Side-chain swaps in a nanobody against a TusA family sulfurtransferase

The target was a sulfurtransferase TusA family protein from Gammaproteobacteria: MPQKTAAEILDASGLTCPMPLLKTKLRLNAMGDGERLEVLATDAGSARDIPAYIRLSRHRLEHQECNGNQFRFVILCGGCESGETITTSC

The starting nanobody, numbered sequentially along its chain, was: QLQLVESGGGLVQAGGSLRLSCTASGSLYDAGWFRQGPGKEREFVAVIDFRYGTTYYVDSVKGRFTISRDNAKNTLYLQMNSLKSEDTAVYYCAALFREYPNTMYWGKGTRVTVSS

In silico complex, binder last:
Amino acid sequence: MPQKTAAEILDASGLTCPMPLLKTKLRLNAMGDGERLEVLATDAGSARDIPAYIRLSRHRLEHQECNGNQFRFVILCGGCESGETITTSC
Amino acid sequence: QLQLVESGGGLVQAGGSLRLSCTASGSLYDAGWFRQGPGKEREFVAVIDFRYGTTYYVDSVKGRFTISRDNAKNTLYLQMNSLKSEDTAVYYCAALFREYPNTMYWGKGTRVTVSS
């Protein structure tokens, strides 16, 4: 049975483009397949750039939400091949 | 006061090598190199996670540039090999300090000129 791991939290609040995206890439490069990364950001560019990057990667964006200028992304490391459903609450 | 100081820039012929250093006044989280060529916008070059040692590079420098760190010296390096004229730029060190992990700090830059 596949096992899900608890999400690791990457707080990129207060950082501007391109740092939230770069931190996300760096952390994903240190993670194993099946692990989840939760990314917090306050940069408006990140709401476009992070989903755009994940869409072209081997990872899967599982959840995206925004509340004003607060953005949260849940990314499954290595999940691109497991079929895609993105939940959005923006 | 937190500071980043770059060094190692200079004039080099195409095909040559340079090693850039960036010395930080404190412990680093993530650190990297950006560059700004003549008449161009500043662009990302390479970044390293000081905790895990993982790296990421812009495609145009992969296989030619190597970013590294020395945690004990709070120092970031960029080894630049097989330099091309398009690598001519002011190179900036940029980093997140552990004390202030949500604030990006920038060095003043070091100039690299690659002649043909």

All structures and binding outcomes here were computed, and none was measured.

Step 1. The first swap was isoleucine 48 to tyrosine, at the start of the binder's CDR2 loop, where Ile48 only grazed target Leu26. With the tyrosine present, the binder's hold was predicted to loosen greatly, and the starting design was kept. No reliable pose emerged. So slight a contact does not explain the loss, though a larger ring may have disturbed the nanobody's own packing.

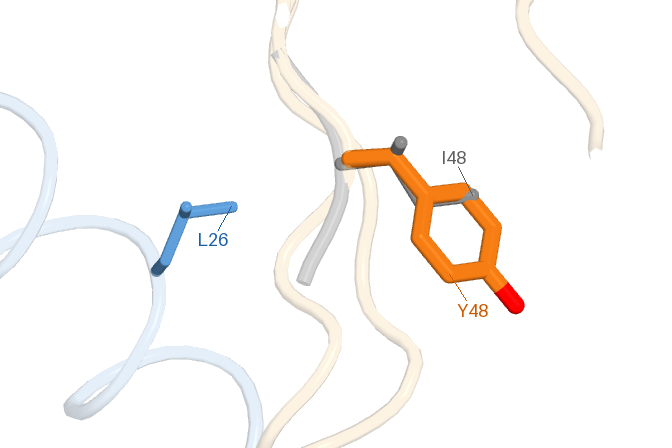
Isoleucine 48 to tyrosine, overlaid on the earlier pose near target Leu26, with the old side chain gray, the new one orange and target residues blue. These views use one predicted model apiece and draw its polar contacts as dashes; a bond that most other predictions lack is treated as absent in the text.

Step 2. In the binder's CDR3 loop, the swap was asparagine 102 to tyrosine. Asn102 hydrogen-bonded to the backbone of target Asp11 and Ser13 and rested against Ser13. The predicted affinity trailed that of the best design so far by a wide margin. The variant could not be placed with confidence. A compact amide suits an exposed loop backbone, and tyrosine probably could not reproduce those bonds.

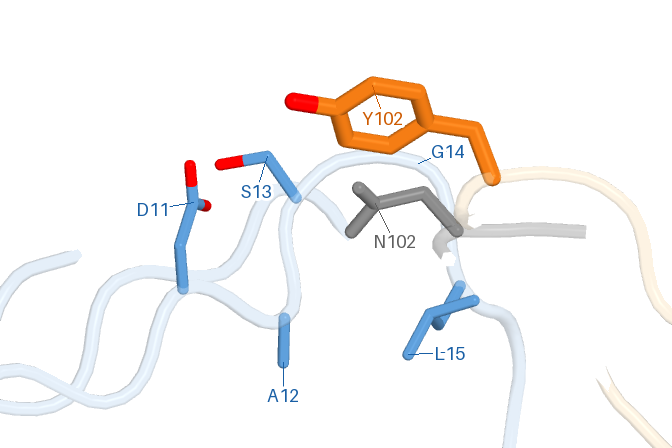
Asparagine 102 to tyrosine, beside the target loop from Asp11 to Leu15.

Step 3. The binder's CDR1 loop received aspartate 30 to glycine, at a residue that formed a salt bridge with target Lys23. Carrying glycine, the binder formed a far weaker modelled interaction than the best design so far. Its pose was uncertain, but glycine has no side chain to pair with lysine, and it may also have made the loop more flexible.

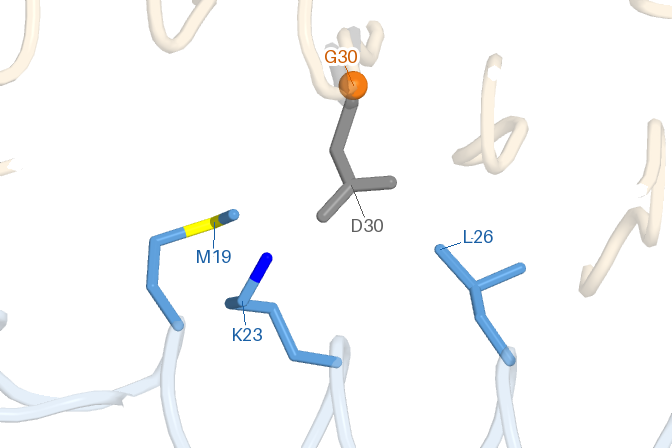
Aspartate 30 to glycine, overlaid on the earlier pose near target Met19, Lys23 and Leu26.

Step 4. Just before CDR2, the swap was valine 47 to tryptophan. The binder's Val47 lay against Leu26 on the target helix. In this variant, the predicted bond with the target was weaker than in the best design so far. No dependable structure resulted. Both residues are hydrophobic, so the likelier problem was fitting a broad indole into a space that suited valine.

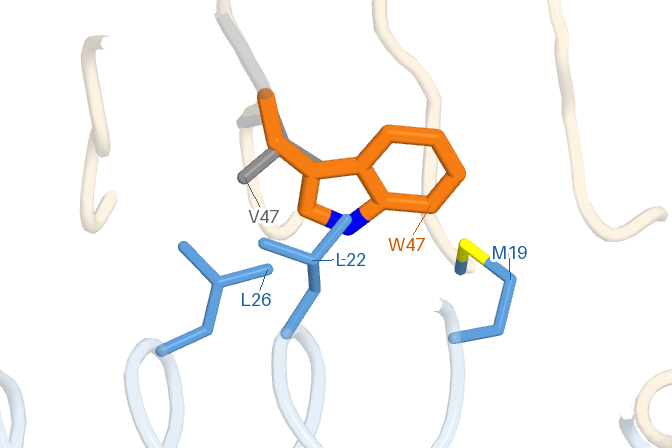
Valine 47 to tryptophan, overlaid on the earlier pose near target Met19, Leu22 and Leu26.

Step 5. Next came threonine 54 to glutamate in CDR2. The binder's Thr54 hydrogen-bonded to the backbone of target Leu26 and sat against Asn29 and Ala30. With glutamate in place, the binder's hold was expected to loosen sharply. The new contacts could not be established. Glutamate is longer and normally cannot donate a side-chain hydrogen bond, so it probably suited this close approach to the backbone poorly.

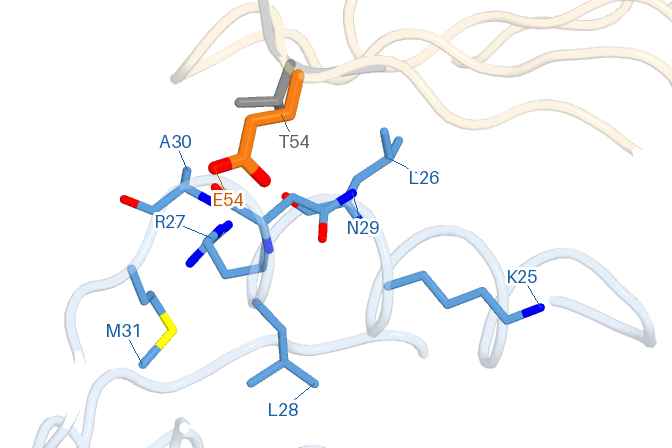
Threonine 54 to glutamate, overlaid on the earlier pose near target Leu26, Asn29 and Ala30.

Step 6. Also in the binder's CDR2, aspartate 49 to tryptophan replaced a residue that only brushed target Leu26. The computed affinity conferred by tryptophan fell far short of that of the best design so far. The complex had no trustworthy pose. A hydrophobic group can be a good neighbour for leucine, but this one may have been too large for the gap.

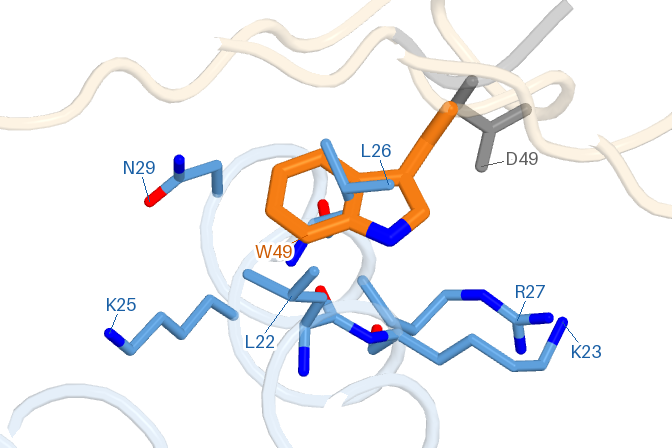
Aspartate 49 to tryptophan, overlaid on the earlier pose near target Leu22, Lys23 and Leu26.

Step 7. The swap was tyrosine 52 to asparagine, at a CDR2 residue that leaned on target Arg27 and Ala30. Carrying asparagine, the binder was predicted to interact far more weakly than the best design so far. Its placement was unresolved. An aromatic ring can cover an alanine and the hydrocarbon stretch of an arginine, and a short polar amide probably left that surface bare.

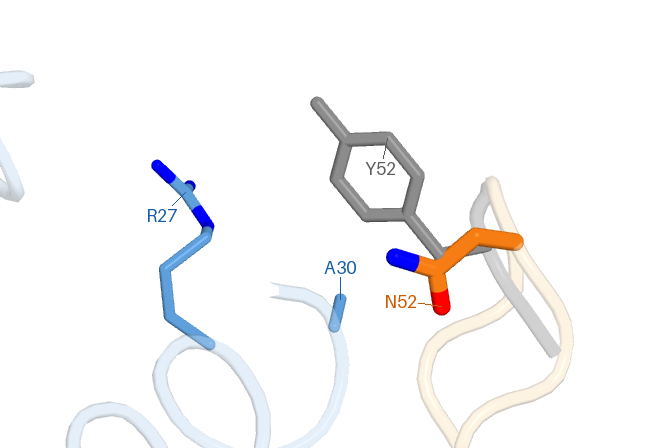
Tyrosine 52 to asparagine, overlaid on the earlier pose near target Arg27 and Ala30.

Step 8. In CDR3, the swap was leucine 96 to tyrosine. The binder's Leu96 nestled against target Leu15, Met19 and Lys23. In the tyrosine variant, the modelled bond was far weaker than in the best design so far. No convincing arrangement was found, and the long, rigid ring may have crowded those target residues.

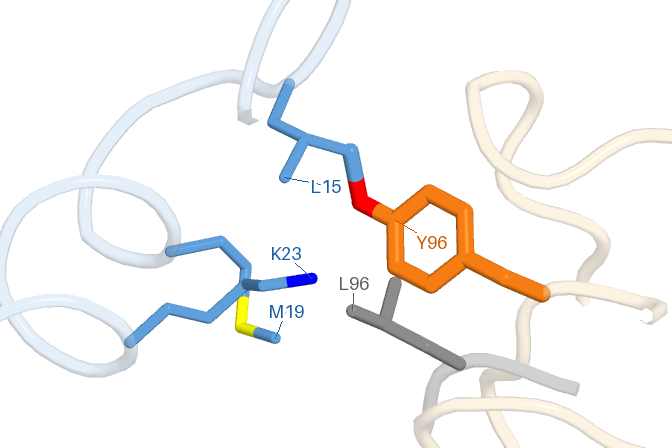
Leucine 96 to tyrosine, with target Leu15, Met19 and Lys23.

Step 9. Further along CDR3, methionine 104 to valine altered a binder residue in contact with target Met19. With valine present, the predicted hold on the target loosened greatly. The pose was too uncertain to give new contacts. Valine is short and branches near the backbone, so it probably lacked the reach of a flexible methionine.

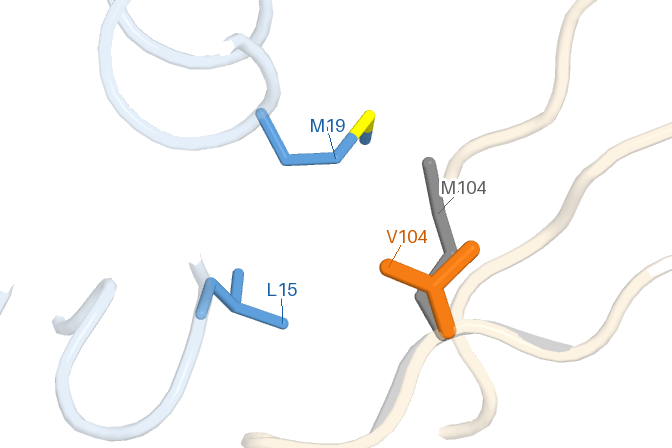
Methionine 104 to valine, overlaid on the earlier pose near target Leu15 and Met19.

Step 10. The swap aspartate 30 to glutamate returned to the binder's salt bridge with target Lys23. The expected affinity lagged far behind that of the best design so far, and no reliable complex was obtained. Since the charge was unchanged, the extra methylene may have misplaced the carboxylate or unsettled the loop. Together with the glycine result, this suggested that the position needed aspartate's particular geometry.

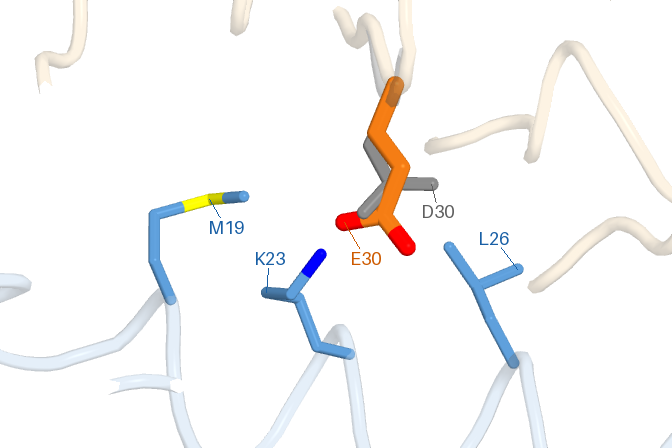
Aspartate 30 to glutamate, overlaid on the earlier pose near target Met19, Lys23 and Leu26.

Step 11. This step tried aspartate 49 to tyrosine, where the binder made only glancing contact with target Leu26. Carrying tyrosine, the binder formed a far weaker predicted interaction than the best design so far. It could not be positioned reliably. Tyrosine and tryptophan had now fared alike here, which pointed to a shortage of room for aromatic rings.

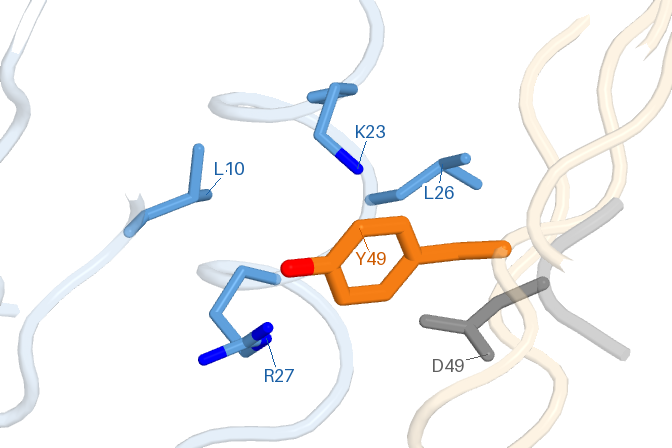
Aspartate 49 to tyrosine, overlaid on the earlier pose near target Lys23, Leu26 and Arg27.

Step 12. Leucine 96 to lysine changed the binder residue lying against target Leu15, Met19 and Lys23. In this variant, the computed bond was far weaker than in the best design so far, which was still the starting nanobody. The geometry was left in doubt, but a positive charge beside target Lys23 would plausibly have been repelled.

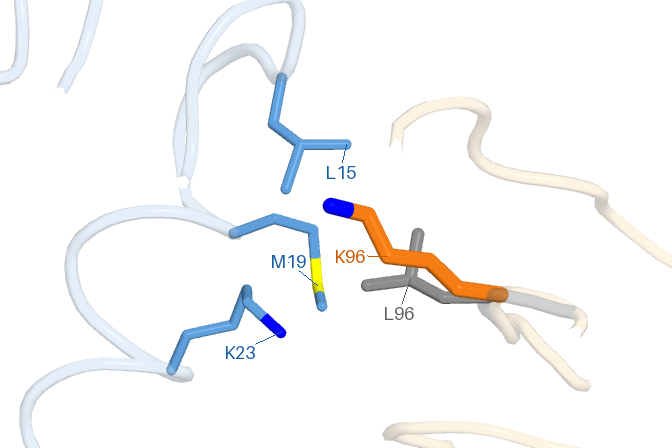
Leucine 96 to lysine, overlaid on the earlier pose near target Leu15, Met19 and Lys23.

Step 13. This step tried aspartate 49 to serine, again at the binder residue that skimmed target Leu26. With serine present, the binder's hold was predicted to tighten greatly, and the swap was carried forward. Ser49 settled against Leu26, and binder Val47 gained contact with target Leu22, although binder Asn102 no longer rested against target Ser13. A small, neutral residue probably let CDR2 approach these leucines without the cost of burying a charge or the crowding of a ring.

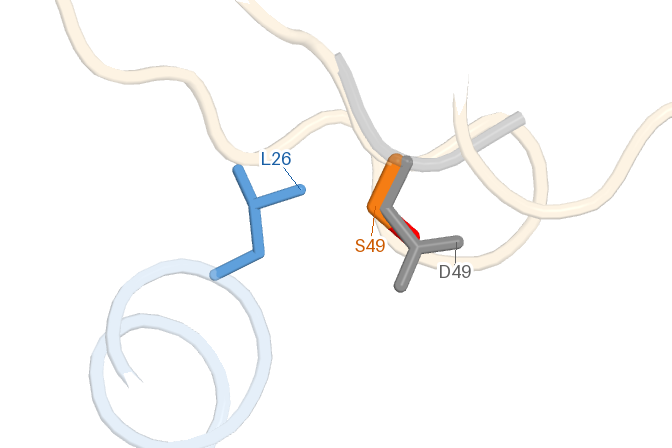
Aspartate 49 to serine, with target Leu26.

Step 14. On the Ser49 design, the swap was tyrosine 56 to proline, just after CDR2. The binder's Tyr56 lay against target Leu22 and Lys25 and hydrogen-bonded to Lys25. The predicted affinity conferred by proline fell far below that of the best design so far. No credible pose emerged. Proline offers lysine no polar side chain, and its constrained backbone may have distorted the binder's strand.

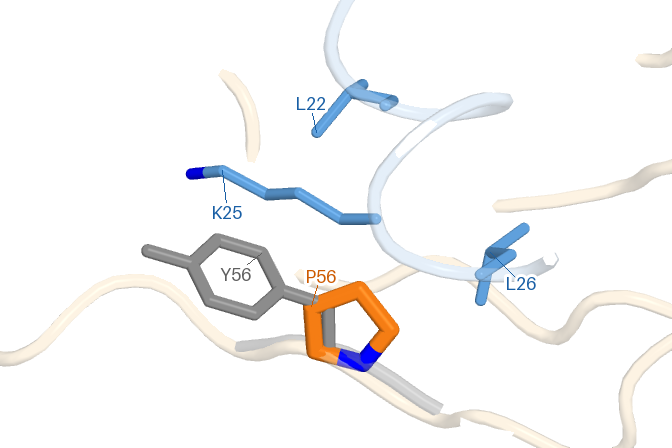
Tyrosine 56 to proline, overlaid on the earlier pose near target Leu22, Lys25 and Leu26.

Step 15. In CDR3, threonine 103 to tryptophan replaced a binder residue that scarcely reached target Leu15. Carrying tryptophan, the binder formed a much weaker modelled interaction than the best design so far. Its placement was uncertain, and the old contact explains little. The bulky ring might have displaced its binder neighbours Asn102 and Met104, both of which touched the target.

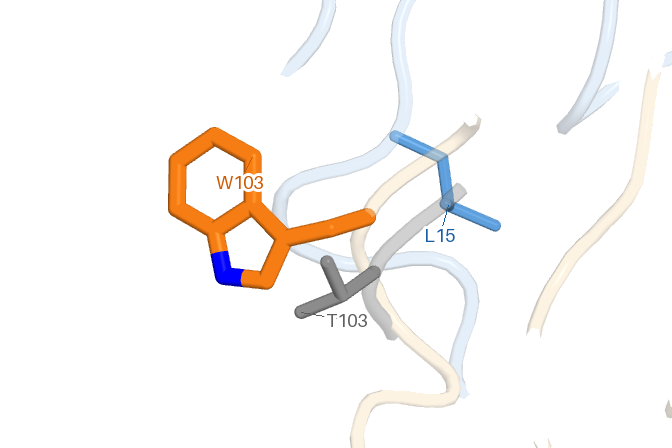
Threonine 103 to tryptophan, with target Leu15.

Step 16. Leucine 96 to glutamate revisited the binder's contact with target Leu15, Met19 and Lys23. In this variant, the predicted bond was stronger than in the best design so far, and Glu96 was kept alongside Ser49. Glutamate traded the leucine's packing for a salt bridge with Lys23. Binder Met104 also reached target Leu15, and binder Asn102 again rested against target Ser13. Complementary charge was the likely benefit, consistent with the opposite result for lysine, though that swap had been made before Ser49 was present.

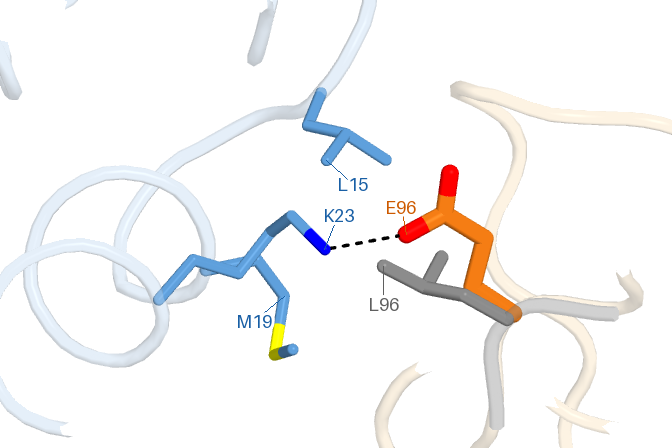
Leucine 96 to glutamate, with target Leu15, Met19 and Lys23.

Step 17. The next swap was threonine 54 to serine. The binder's Thr54 still hydrogen-bonded to the backbone of target Leu26 and touched Asn29 and Ala30. With serine present, the predicted hold stayed about the same, and threonine was retained. Ser54 made the same contacts, suggesting that a small side chain with a hydroxyl mattered here and that threonine's methyl group added little.

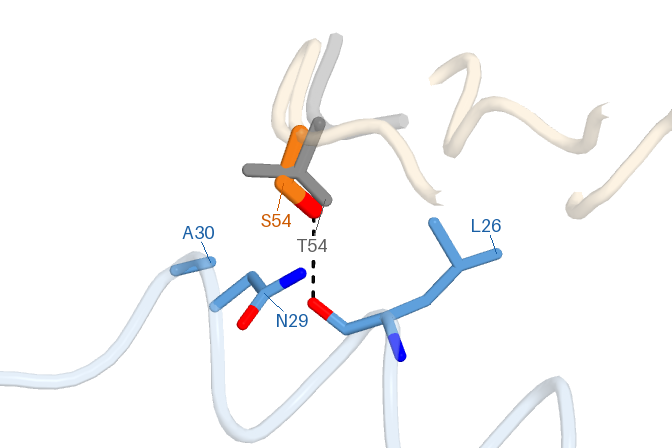
Threonine 54 to serine, with target Leu26, Asn29 and Ala30.

Step 18. Tyrosine 56 to aspartate replaced the binder ring that touched target Leu22 and Lys25 and hydrogen-bonded to the latter. The computed affinity conferred by aspartate exceeded that of the best design so far, and the swap was kept. Asp56 gave up the ring's packing and formed a salt bridge with Lys25. Binder Ser49 renewed its contact with target Leu26, which had evidently slackened in between. Pairing with the lysine's charge probably outweighed the lost packing, a compensation that proline could not offer.

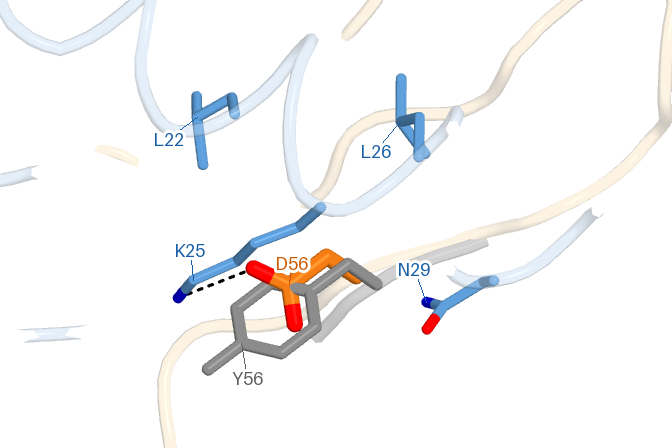
Tyrosine 56 to aspartate, with target Leu22, Lys25, Leu26 and Asn29.

The best design overall combined aspartate 49 to serine, leucine 96 to glutamate and tyrosine 56 to aspartate. It was predicted to bind far better than the start, and its interface was modelled with confidence. Its sequence was: QLQLVESGGGLVQAGGSLRLSCTASGSLYDAGWFRQGPGKEREFVAVISFRYGTTDYVDSVKGRFTISRDNAKNTLYLQMNSLKSEDTAVYYCAAEFREYPNTMYWGKGTRVTVSS

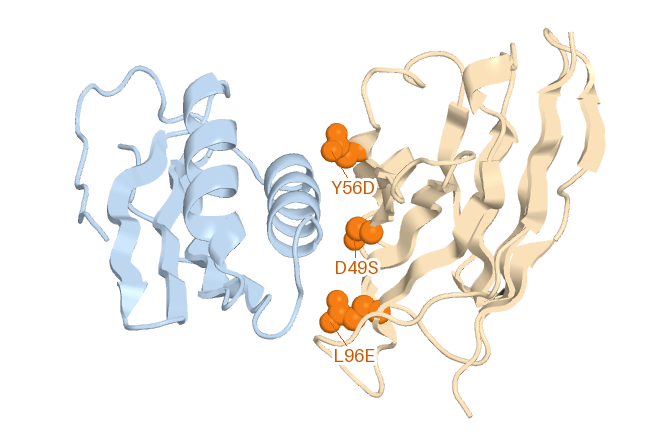
The whole final complex, with the target pale blue, the binder pale orange and the side chains that differ from the start as orange spheres.

Against this target, the predictions favored acidic partners for two helical lysines: binder Asp30 and Glu96 for target Lys23, and binder Asp56 for target Lys25. The nearby hydrophobic surface stayed covered, with binder Val47 on target Leu22 and Leu26, and the long Met104 on target Leu15 and Met19. Binder Phe34 covered target Pro18 and Met19, and binder Phe44 met target Leu22, though neither phenylalanine was varied.

The largest predicted gain came from a small, neutral serine at binder position 49, facing target Leu26. The models also favored an aromatic ring at position 52 against target Arg27 and Ala30, and compact hydrogen-bonding groups for the target's backbone: threonine or serine at 54 and asparagine at 102. The backbone of binder Thr55 added a hydrogen bond to target Asn29.

The predictions argued against large aromatic replacements at binder positions 47, 48, 49, 96, 102 and 103, as well as lysine at 96, proline at 56, glycine at 30 and the shorter side chains tried at 52 and 104. Glutamate fared poorly at 30 and 54, so negative charge alone was not enough. An acid was favored where its position and length let it meet a target lysine.